# Nanobody mutations at the interface with a Sel1 repeat

The target was a Sel1 repeat from Budvicia aquatica.

Target sequence: MNNPDINLSTILSDVFKKTSKKAEQGNADEQFHLGIMYVMGHGTDRDFTKARLWFEKAANQDNSLAKTAVAYLDKINPVA

Starting nanobody, numbered sequentially along the chain: EVQLVESGGGLVQAGGSLRLSCVASGITISSNILAWYRQPPGNERDWVATIFKGLTSYADSVKGRFTVSRDNAKNTLYLQMNSLEPEDTATYYCWDLTNTIWGQGTLVTVSS

Co-folded model of the target and the binder:
Amino acid sequence: MNNPDINLSTILSDVFKKTSKKAEQGNADEQFHLGIMYVMGHGTDRDFTKARLWFEKAANQDNSLAKTAVAYLDKINPVA
Amino acid sequence: EVQLVESGGGLVQAGGSLRLSCVASGITISSNILAWYRQPPGNERDWVATIFKGLTSYADSVKGRFTVSRDNAKNTLYLQMNSLEPEDTATYYCWDLTNTIWGQGTLVTVSS
Repeated sequence: MNNPDINLSTILSDVFKKTSKKAEQGNADEQFHLGIMYVMGHGTDRDFTKARLWFEKAANQDNSLAKTAVAYLDKINPVA
Repeated sequence: EVQLVESGGGLVQAGGSLRLSCVASGITISSNILAWYRQPPGNERDWVATIFKGLTSYADSVKGRFTVSRDNAKNTLYLQMNSLEPEDTATYYCWDLTNTIWGQGTLVTVSS
């Protein structure tokens, strides 16, 4: 039986570290996943600026979801 | 009480297919960020796929073989797994990332 309160921060931290490593190695889908983690604050503090940077990296590699995510972020948190 | 319950796991031969289900109760999942993760025996939990509304993304190891989808009327998340390989052997977990809730998992064993 999984208990979310006991394991939550450890699981999210571990997922964030693995996702970050793969994203830094250039994997476009992991870059998209890392952007989501920054939007949601999973394993890290919520950070829309970093989320956008990672989404842009994935979009530059033709990840279609990342292209959509960048456009969505511009609507809800435009860069001044 | 809020629950996510995975089902559909089992033993399947390499090259085979399975469809996993994750039924949500106590919450409505239609607008949530939902994901599948898996934990191979003796290893850490790995990301598999994410769905948010009509947007999906997949880990390289499953891209082209797995499809995540959602049936809002049944409040259910699915993972269609095709062309299964022994390396896909793992306990599969569905996660509602928006509410930070996950299920107890369903075991998938792929034999050669």

All structures and outcomes described here were predicted computationally, and none was measured.

## CDR contacts with the target's helices

Trial 1 combined Ser57→Val in CDR2 with Thr98→Trp in CDR3, and was predicted to weaken binding. Ser57 had hydrogen-bonded to target Asp29 and rested against Phe32, while Thr98 only grazed target Met40. Valine cannot form that hydrogen bond, but the variant could not be placed reliably, and neither mutation could be blamed alone. The starting design remained the parent sequence.

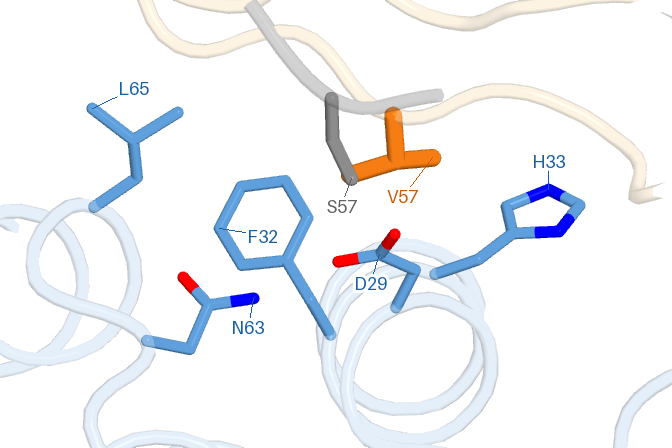
Ser57→Val near target Asp29, Phe32 and Leu65, with the old side chain in gray, the new one in orange and target residues in blue. Each close-up shows one of several predicted models, with close polar atoms joined by dashes; the text counts only contacts that most of the models share.

With Ile33→Gln in CDR1, trial 2, the predicted affinity fell. Ile33 had packed against target Ile36 and Met40. The variant had no dependable binding geometry, but a polar amide probably suited this hydrophobic patch poorly.

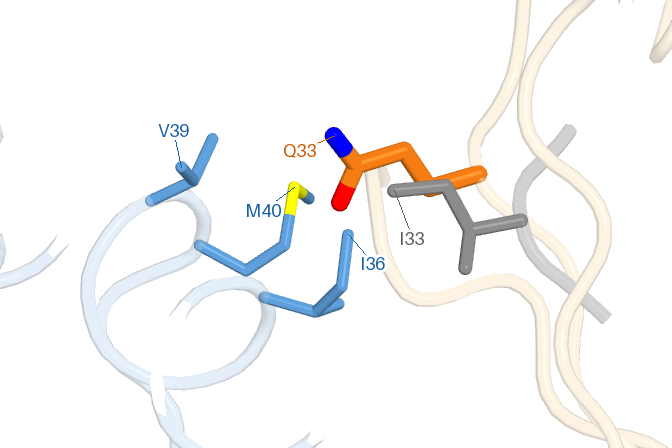
Ile33→Gln beside target Ile36, Val39 and Met40.

With Ile33→Tyr in place in trial 3, the binder was expected to bind worse. Its position on the target was again uncertain. The aromatic ring may have been too bulky for the space that isoleucine occupied beside target Ile36 and Met40, and Ile33 was retained.

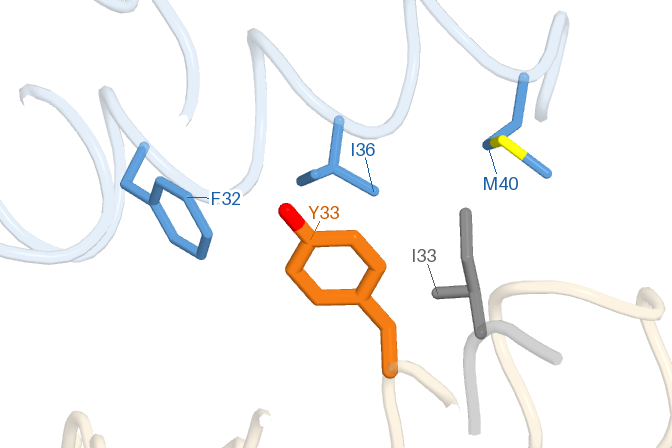
Ile33→Tyr beside target Phe32, Ile36 and Met40.

The Thr50→Val mutation in CDR2, trial 4, was roughly neutral for predicted affinity. Threonine had lightly touched target His33, whereas the similarly sized valine lay against Phe32. Binder Trp47 also gained a hydrogen bond to target Glu30, and binder Phe52 reached target Tyr72. These added contacts brought no clear benefit, and the mutation was not kept.

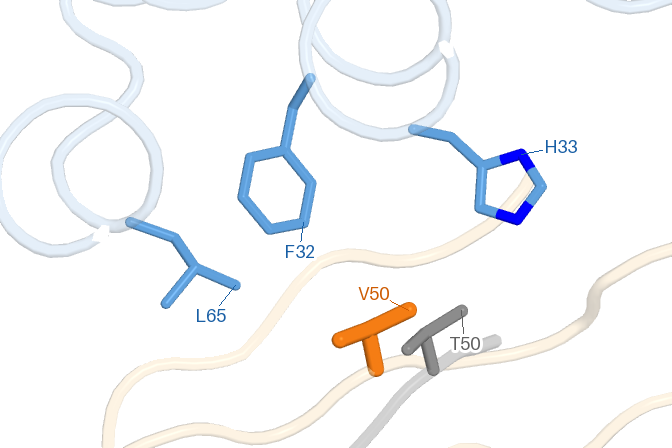
Thr50→Val with target Phe32, His33 and Leu65.

## CDR3 and the target's His42 loop

Introduced into the parent sequence in trial 5, Leu97→Pro produced a loss in predicted binding. Leu97, in CDR3, had packed against target His42 and hydrogen-bonded to it through the backbone. Proline lacks a backbone NH and restricts loop shape, either of which might have mattered, although no reliable complex was available to show it.

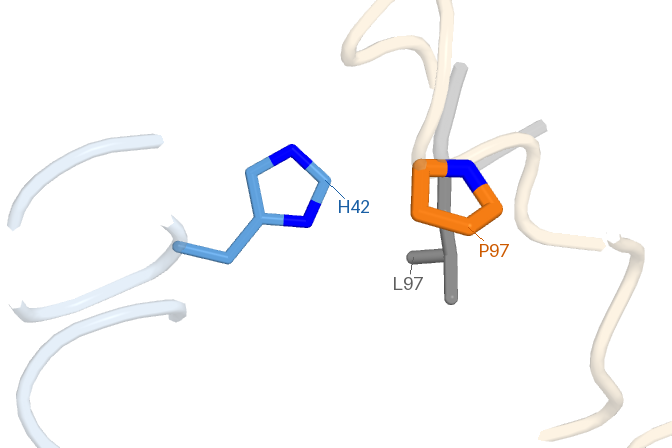
Leu97→Pro next to target His42.

In trial 6, Trp95→Met in CDR3 greatly improved predicted binding. Tryptophan had lain against target Ile11 and Leu12, whereas methionine only brushed Leu12 and His42. Elsewhere, binder Glu44, Thr50 and Phe52 gained packing against target Asp14, Phe32 and Leu65, respectively. Binder Leu55 and Thr100 lost their respective contacts with target Thr68 and Leu8, and binder Leu97 lost its backbone hydrogen bond.

Since methionine itself made little contact, the gain may have come from removing a bulky ring and letting the binder settle differently. This variant became the parent sequence.

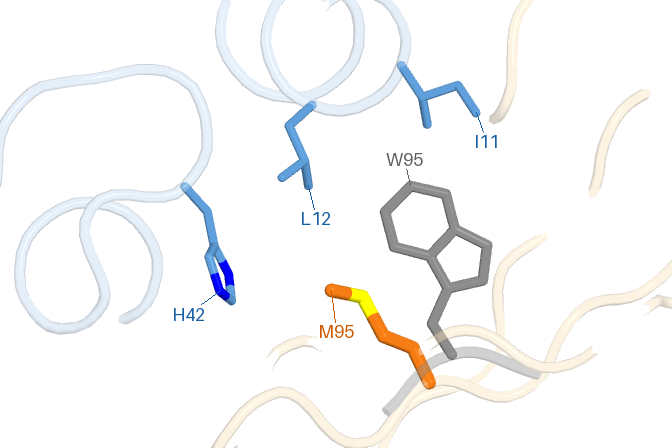
Trp95→Met among target Ile11, Leu12 and His42.

With Leu55→Gln in CDR2 and Thr100→Ile in CDR3, trial 7, the computed affinity fell sharply. In the parent sequence, Leu55 packed against target Ser64 and Leu65, and Thr100 both touched and hydrogen-bonded to target His42. The variant could not be positioned with confidence. Loss of the threonine hydroxyl was one plausible cause, but its effect was not separated from that of Gln55.

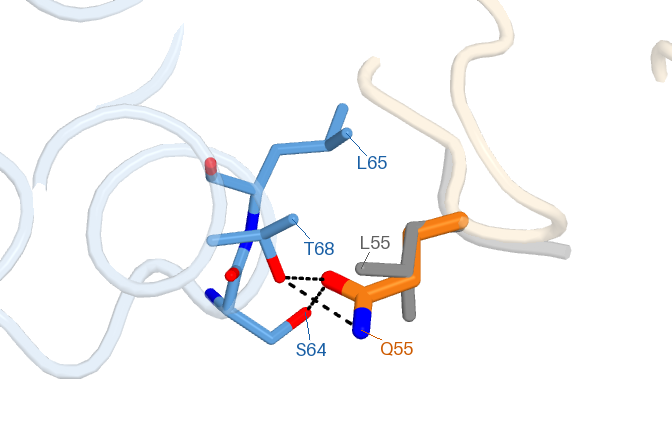
Leu55→Gln near target Ser64, Leu65 and Thr68.

## Around the target's Asp29–Met40 surface

With Ser57→Gly and Tyr58→Val in CDR2, trial 8, the binder was expected to bind worse. Glycine gave up the serine's hydrogen bond to target Asp29 and only skimmed Leu65, while position 58 stayed in marginal contact with Asp29. Binder Tyr37, Glu44 and Thr50 lost packing, although binder Lys53, Leu55 and Leu97 gained contacts. As in trial 1, the result was consistent with a useful Ser57 hydroxyl, without isolating it.

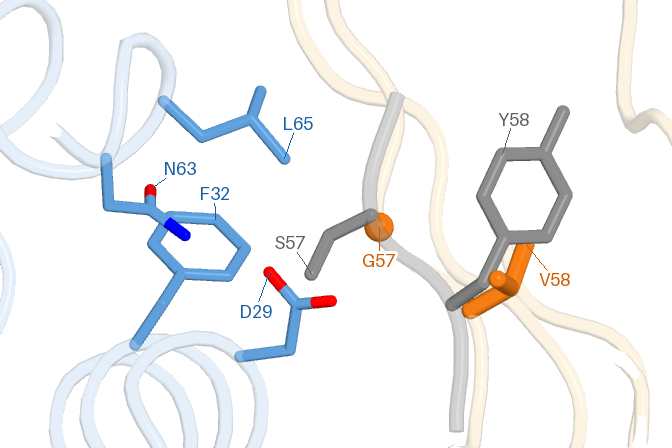
Ser57→Gly and Tyr58→Val with target Asp29, Phe32, Asn63 and Leu65.

The Phe52→Val mutation in CDR2, trial 9, left predicted affinity about the same and was not carried forward. Both side chains rested on target Leu65, suggesting that a smaller hydrophobic group sufficed for that contact.

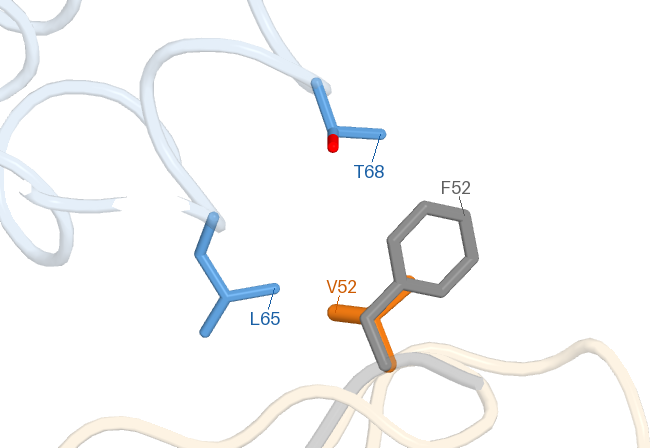
Phe52→Val beside target Leu65 and Thr68.

Introduced in trial 10, Leu97→Met in CDR3 produced a gain in modelled binding. Methionine preserved the packing against target His42 and also reached Ile36. In addition, binder Leu55 regained target Thr68, and framework Trp102 met target Leu12. The longer, unbranched side chain probably bridged His42 and Ile36 more easily than leucine. Met97 joined Met95 in the parent sequence.

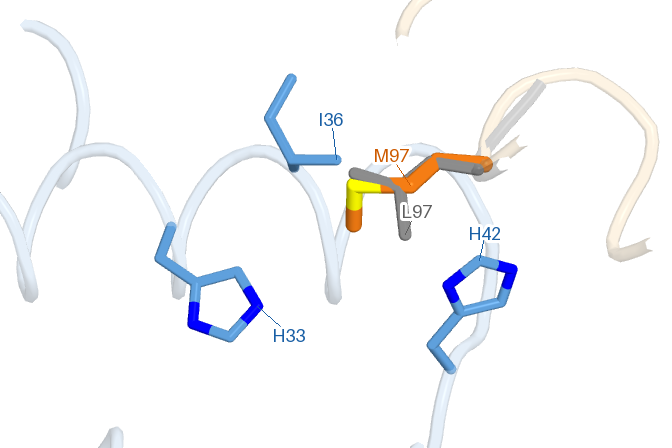
Leu97→Met with target His33, Ile36 and His42.

Trial 11 paired Ile33→Glu with Phe52→Met and greatly weakened predicted binding. Ile33 had only grazed target Ile36 in this parent sequence, while Glu33 lay against Met40. Position 52 moved from target Leu65 to Ile36 and Tyr72. Binder Tyr37, Trp47 and Thr50 lost their packing against target His33, Asp29 and Phe32, respectively. A carboxylate on a hydrophobic patch was a likely liability, although Met52 may have contributed.

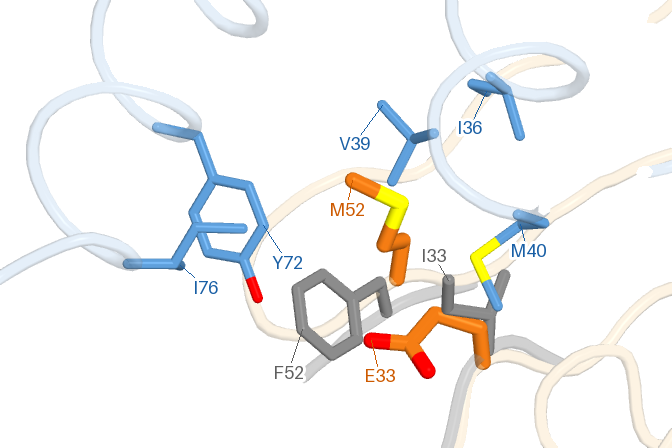
Phe52→Met and Ile33→Glu near target Ile36, Met40 and Tyr72, with the old binder superimposed on the new pose.

With Thr50→Tyr in trial 12, the predicted affinity dropped steeply. Threonine had packed against target Phe32, and tyrosine extended this contact to His33 and Ile36. However, binder Met97 lost its hold on Ile36. The large ring appeared to crowd an occupied part of the interface, so its broader contact was no advantage.

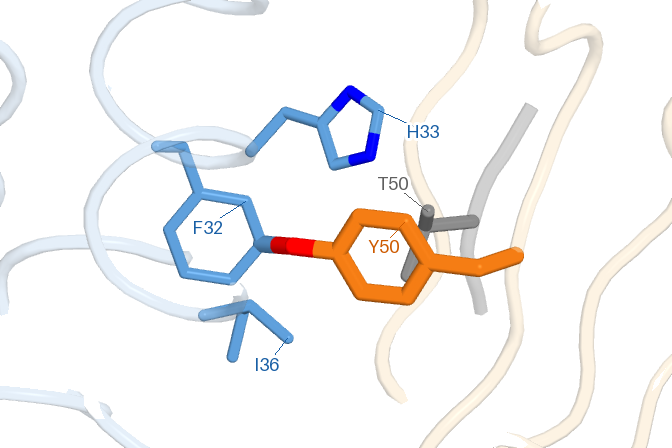
Thr50→Tyr against target Phe32, His33 and Ile36.

Carrying Ile33→Gln and Thr100→Gly in trial 13, the binder was expected to bind far worse. No trustworthy arrangement of the complex emerged. Glutamine, already unfavorable alone in trial 2, replaced a nonpolar group near target Ile36. Glycine removed the side chain of a residue that had packed against and hydrogen-bonded to target His42, which may have added to the loss.

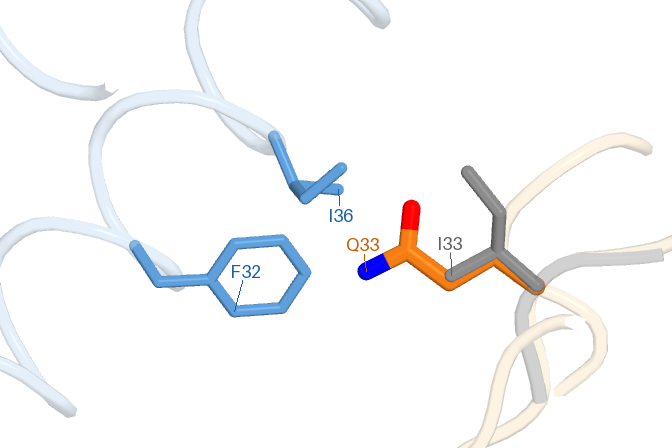
Ile33→Gln near target Phe32 and Ile36, with the variant superimposed on the earlier design's pose.

The Thr50→Lys and Ser57→Thr mutations of trial 14 strongly reduced computed affinity. Lys50 left target Phe32 to pack against and hydrogen-bond to His33. Thr57 touched target Phe32 and Leu65 but lacked the serine's bond to Asp29. In the framework, Trp47 gained a hydrogen bond to target His33, while Glu44 and Trp102 lost packing. Burial of a long, charged side chain or loss of the Asp29 bond could have outweighed the new hydrogen bonds.

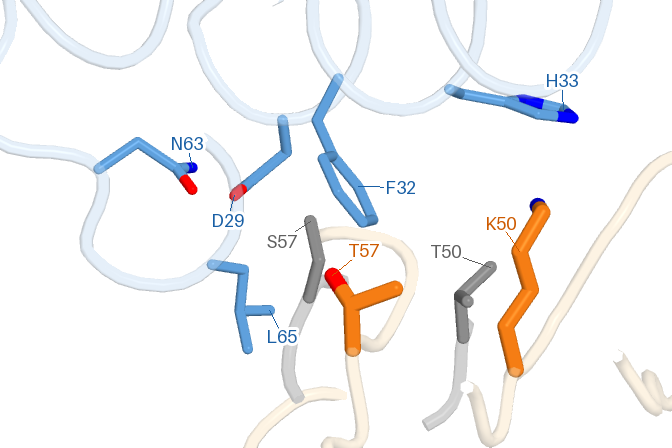
Ser57→Thr and Thr50→Lys with target Asp29, Phe32, His33 and Leu65.

## CDR2 and the neighboring loops

Introduced into the parent sequence in trial 15, Tyr58→Phe produced essentially no change in predicted binding. Either ring made only glancing contact with target Asp29, so the hydroxyl seemed to contribute little. Tyr58 was retained.

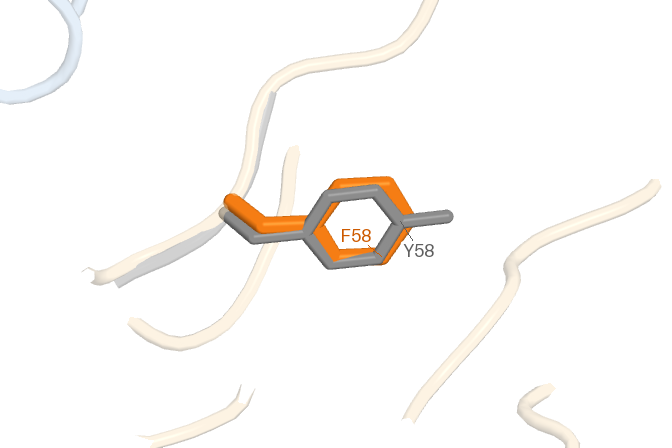
Tyr58→Phe, with no target residue near enough to be drawn.

In trial 16, Leu55→Tyr together with Met97→Ile weakened modelled binding. Tyr55 stayed on target Leu65 but exchanged Thr68 for Ser64. Ile97 kept target Ile36 and lost His42. The shorter, branched isoleucine may have been unable to span both residues, although the trial did not separate the two mutations.

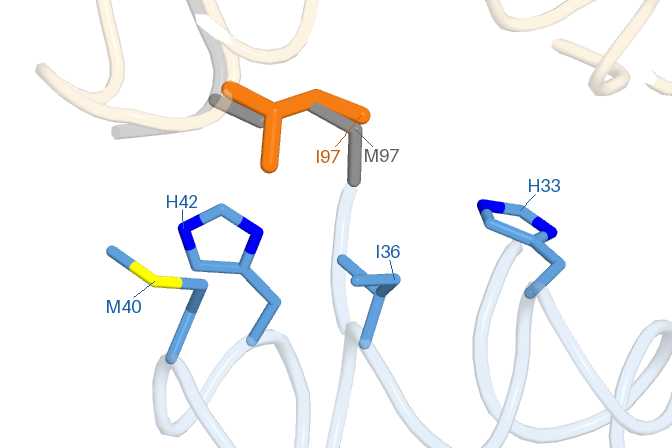
Met97→Ile among target His33, Ile36, Met40 and His42.

With Lys53→Arg and Leu55→Lys in CDR2, trial 17, the predicted affinity rose. Lys53 had made no consistent contact, whereas Arg53 packed against target Thr68, despite lying near the like charge of target Lys75. Lys55 kept the leucine's contact with target Leu65 and traded Thr68 for Ser64. The long side chains may have covered this helix with their aliphatic portions while leaving their charges in solvent. Neither mutation was tested alone, and both entered the parent sequence.

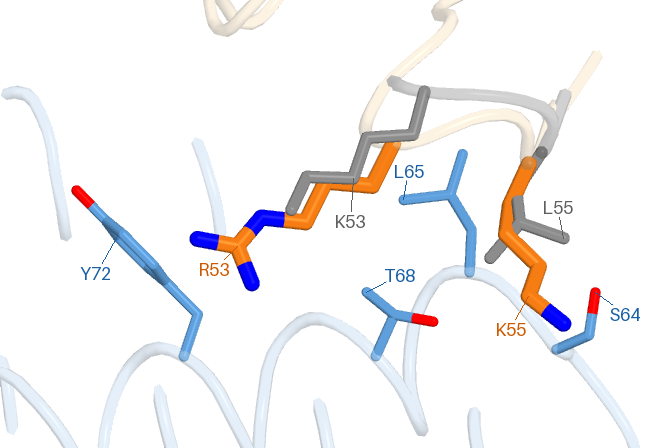
Leu55→Lys and Lys53→Arg along target Ser64, Leu65, Thr68 and Tyr72.

With Ile33→Met and Phe52→Ile in place in trial 18, the binder was expected to bind worse. Met33 added target Met40 to the existing Ile36 contact. Phe52 had by then spread across target Leu65, Thr68 and Tyr72, whereas Ile52 touched Phe32 and Leu65. Binder Arg53 also lost its packing against target Thr68, as did binder Met97 against His42. The ring at position 52 may have mattered more than in trial 9, but Met33 could equally have been responsible. Neither was kept.

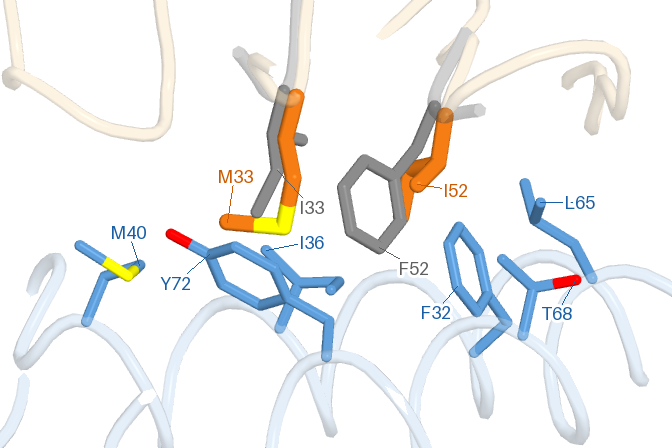
Phe52→Ile and Ile33→Met with target Phe32, Ile36, Met40, Leu65, Thr68 and Tyr72.

## The whole interface

The best design came from trial 17 and carried Lys53→Arg, Leu55→Lys, Trp95→Met and Leu97→Met. It was predicted to bind far better than the starting nanobody, and its interface was modelled with moderate confidence.

Final sequence: EVQLVESGGGLVQAGGSLRLSCVASGITISSNILAWYRQPPGNERDWVATIFRGKTSYADSVKGRFTVSRDNAKNTLYLQMNSLEPEDTATYYCMDMTNTIWGQGTLVTVSS

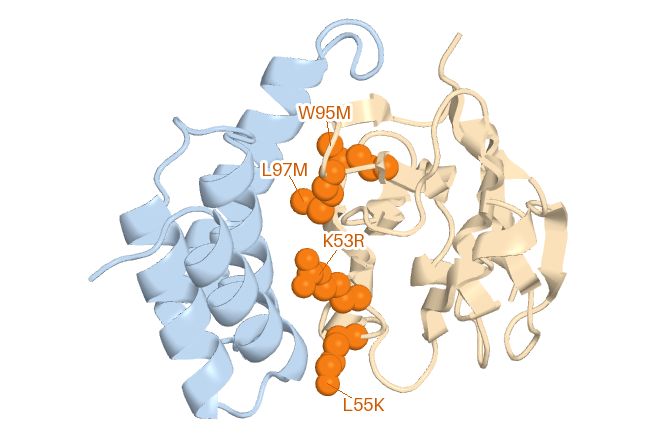
The final complex, with the target in pale blue, the binder in pale orange and side chains that differ from the start as orange spheres.

Much of the modelled interface rested on framework residues that were never varied. Binder Tyr37 and Trp47 packed around target His33, and Arg45 and Trp102 covered target Leu8, Ile11 and Leu12. Binder Glu44 and Asp46 formed salt bridges with target Lys18, as did binder Lys63 with target Asp29.

In the binder's CDRs, the predictions most clearly favored methionine over tryptophan at 95, followed by a flexible methionine at 97 spanning target Ile36 and His42. They also favored isoleucine at 33, a small threonine or valine at 50, and a hydrophobic residue at 52, where phenylalanine was retained. Paired mutations gave less direct support for Arg53 with Lys55 along the target's Ser64–Thr68 surface, and for Ser57 and Thr100 as hydrogen-bond partners of target Asp29 and His42. The predictions disfavored polar or aromatic replacements at 33, large side chains at 50 and proline at 97. Overall, they favored side chains that fitted alongside their neighbors over those that simply touched more of the target.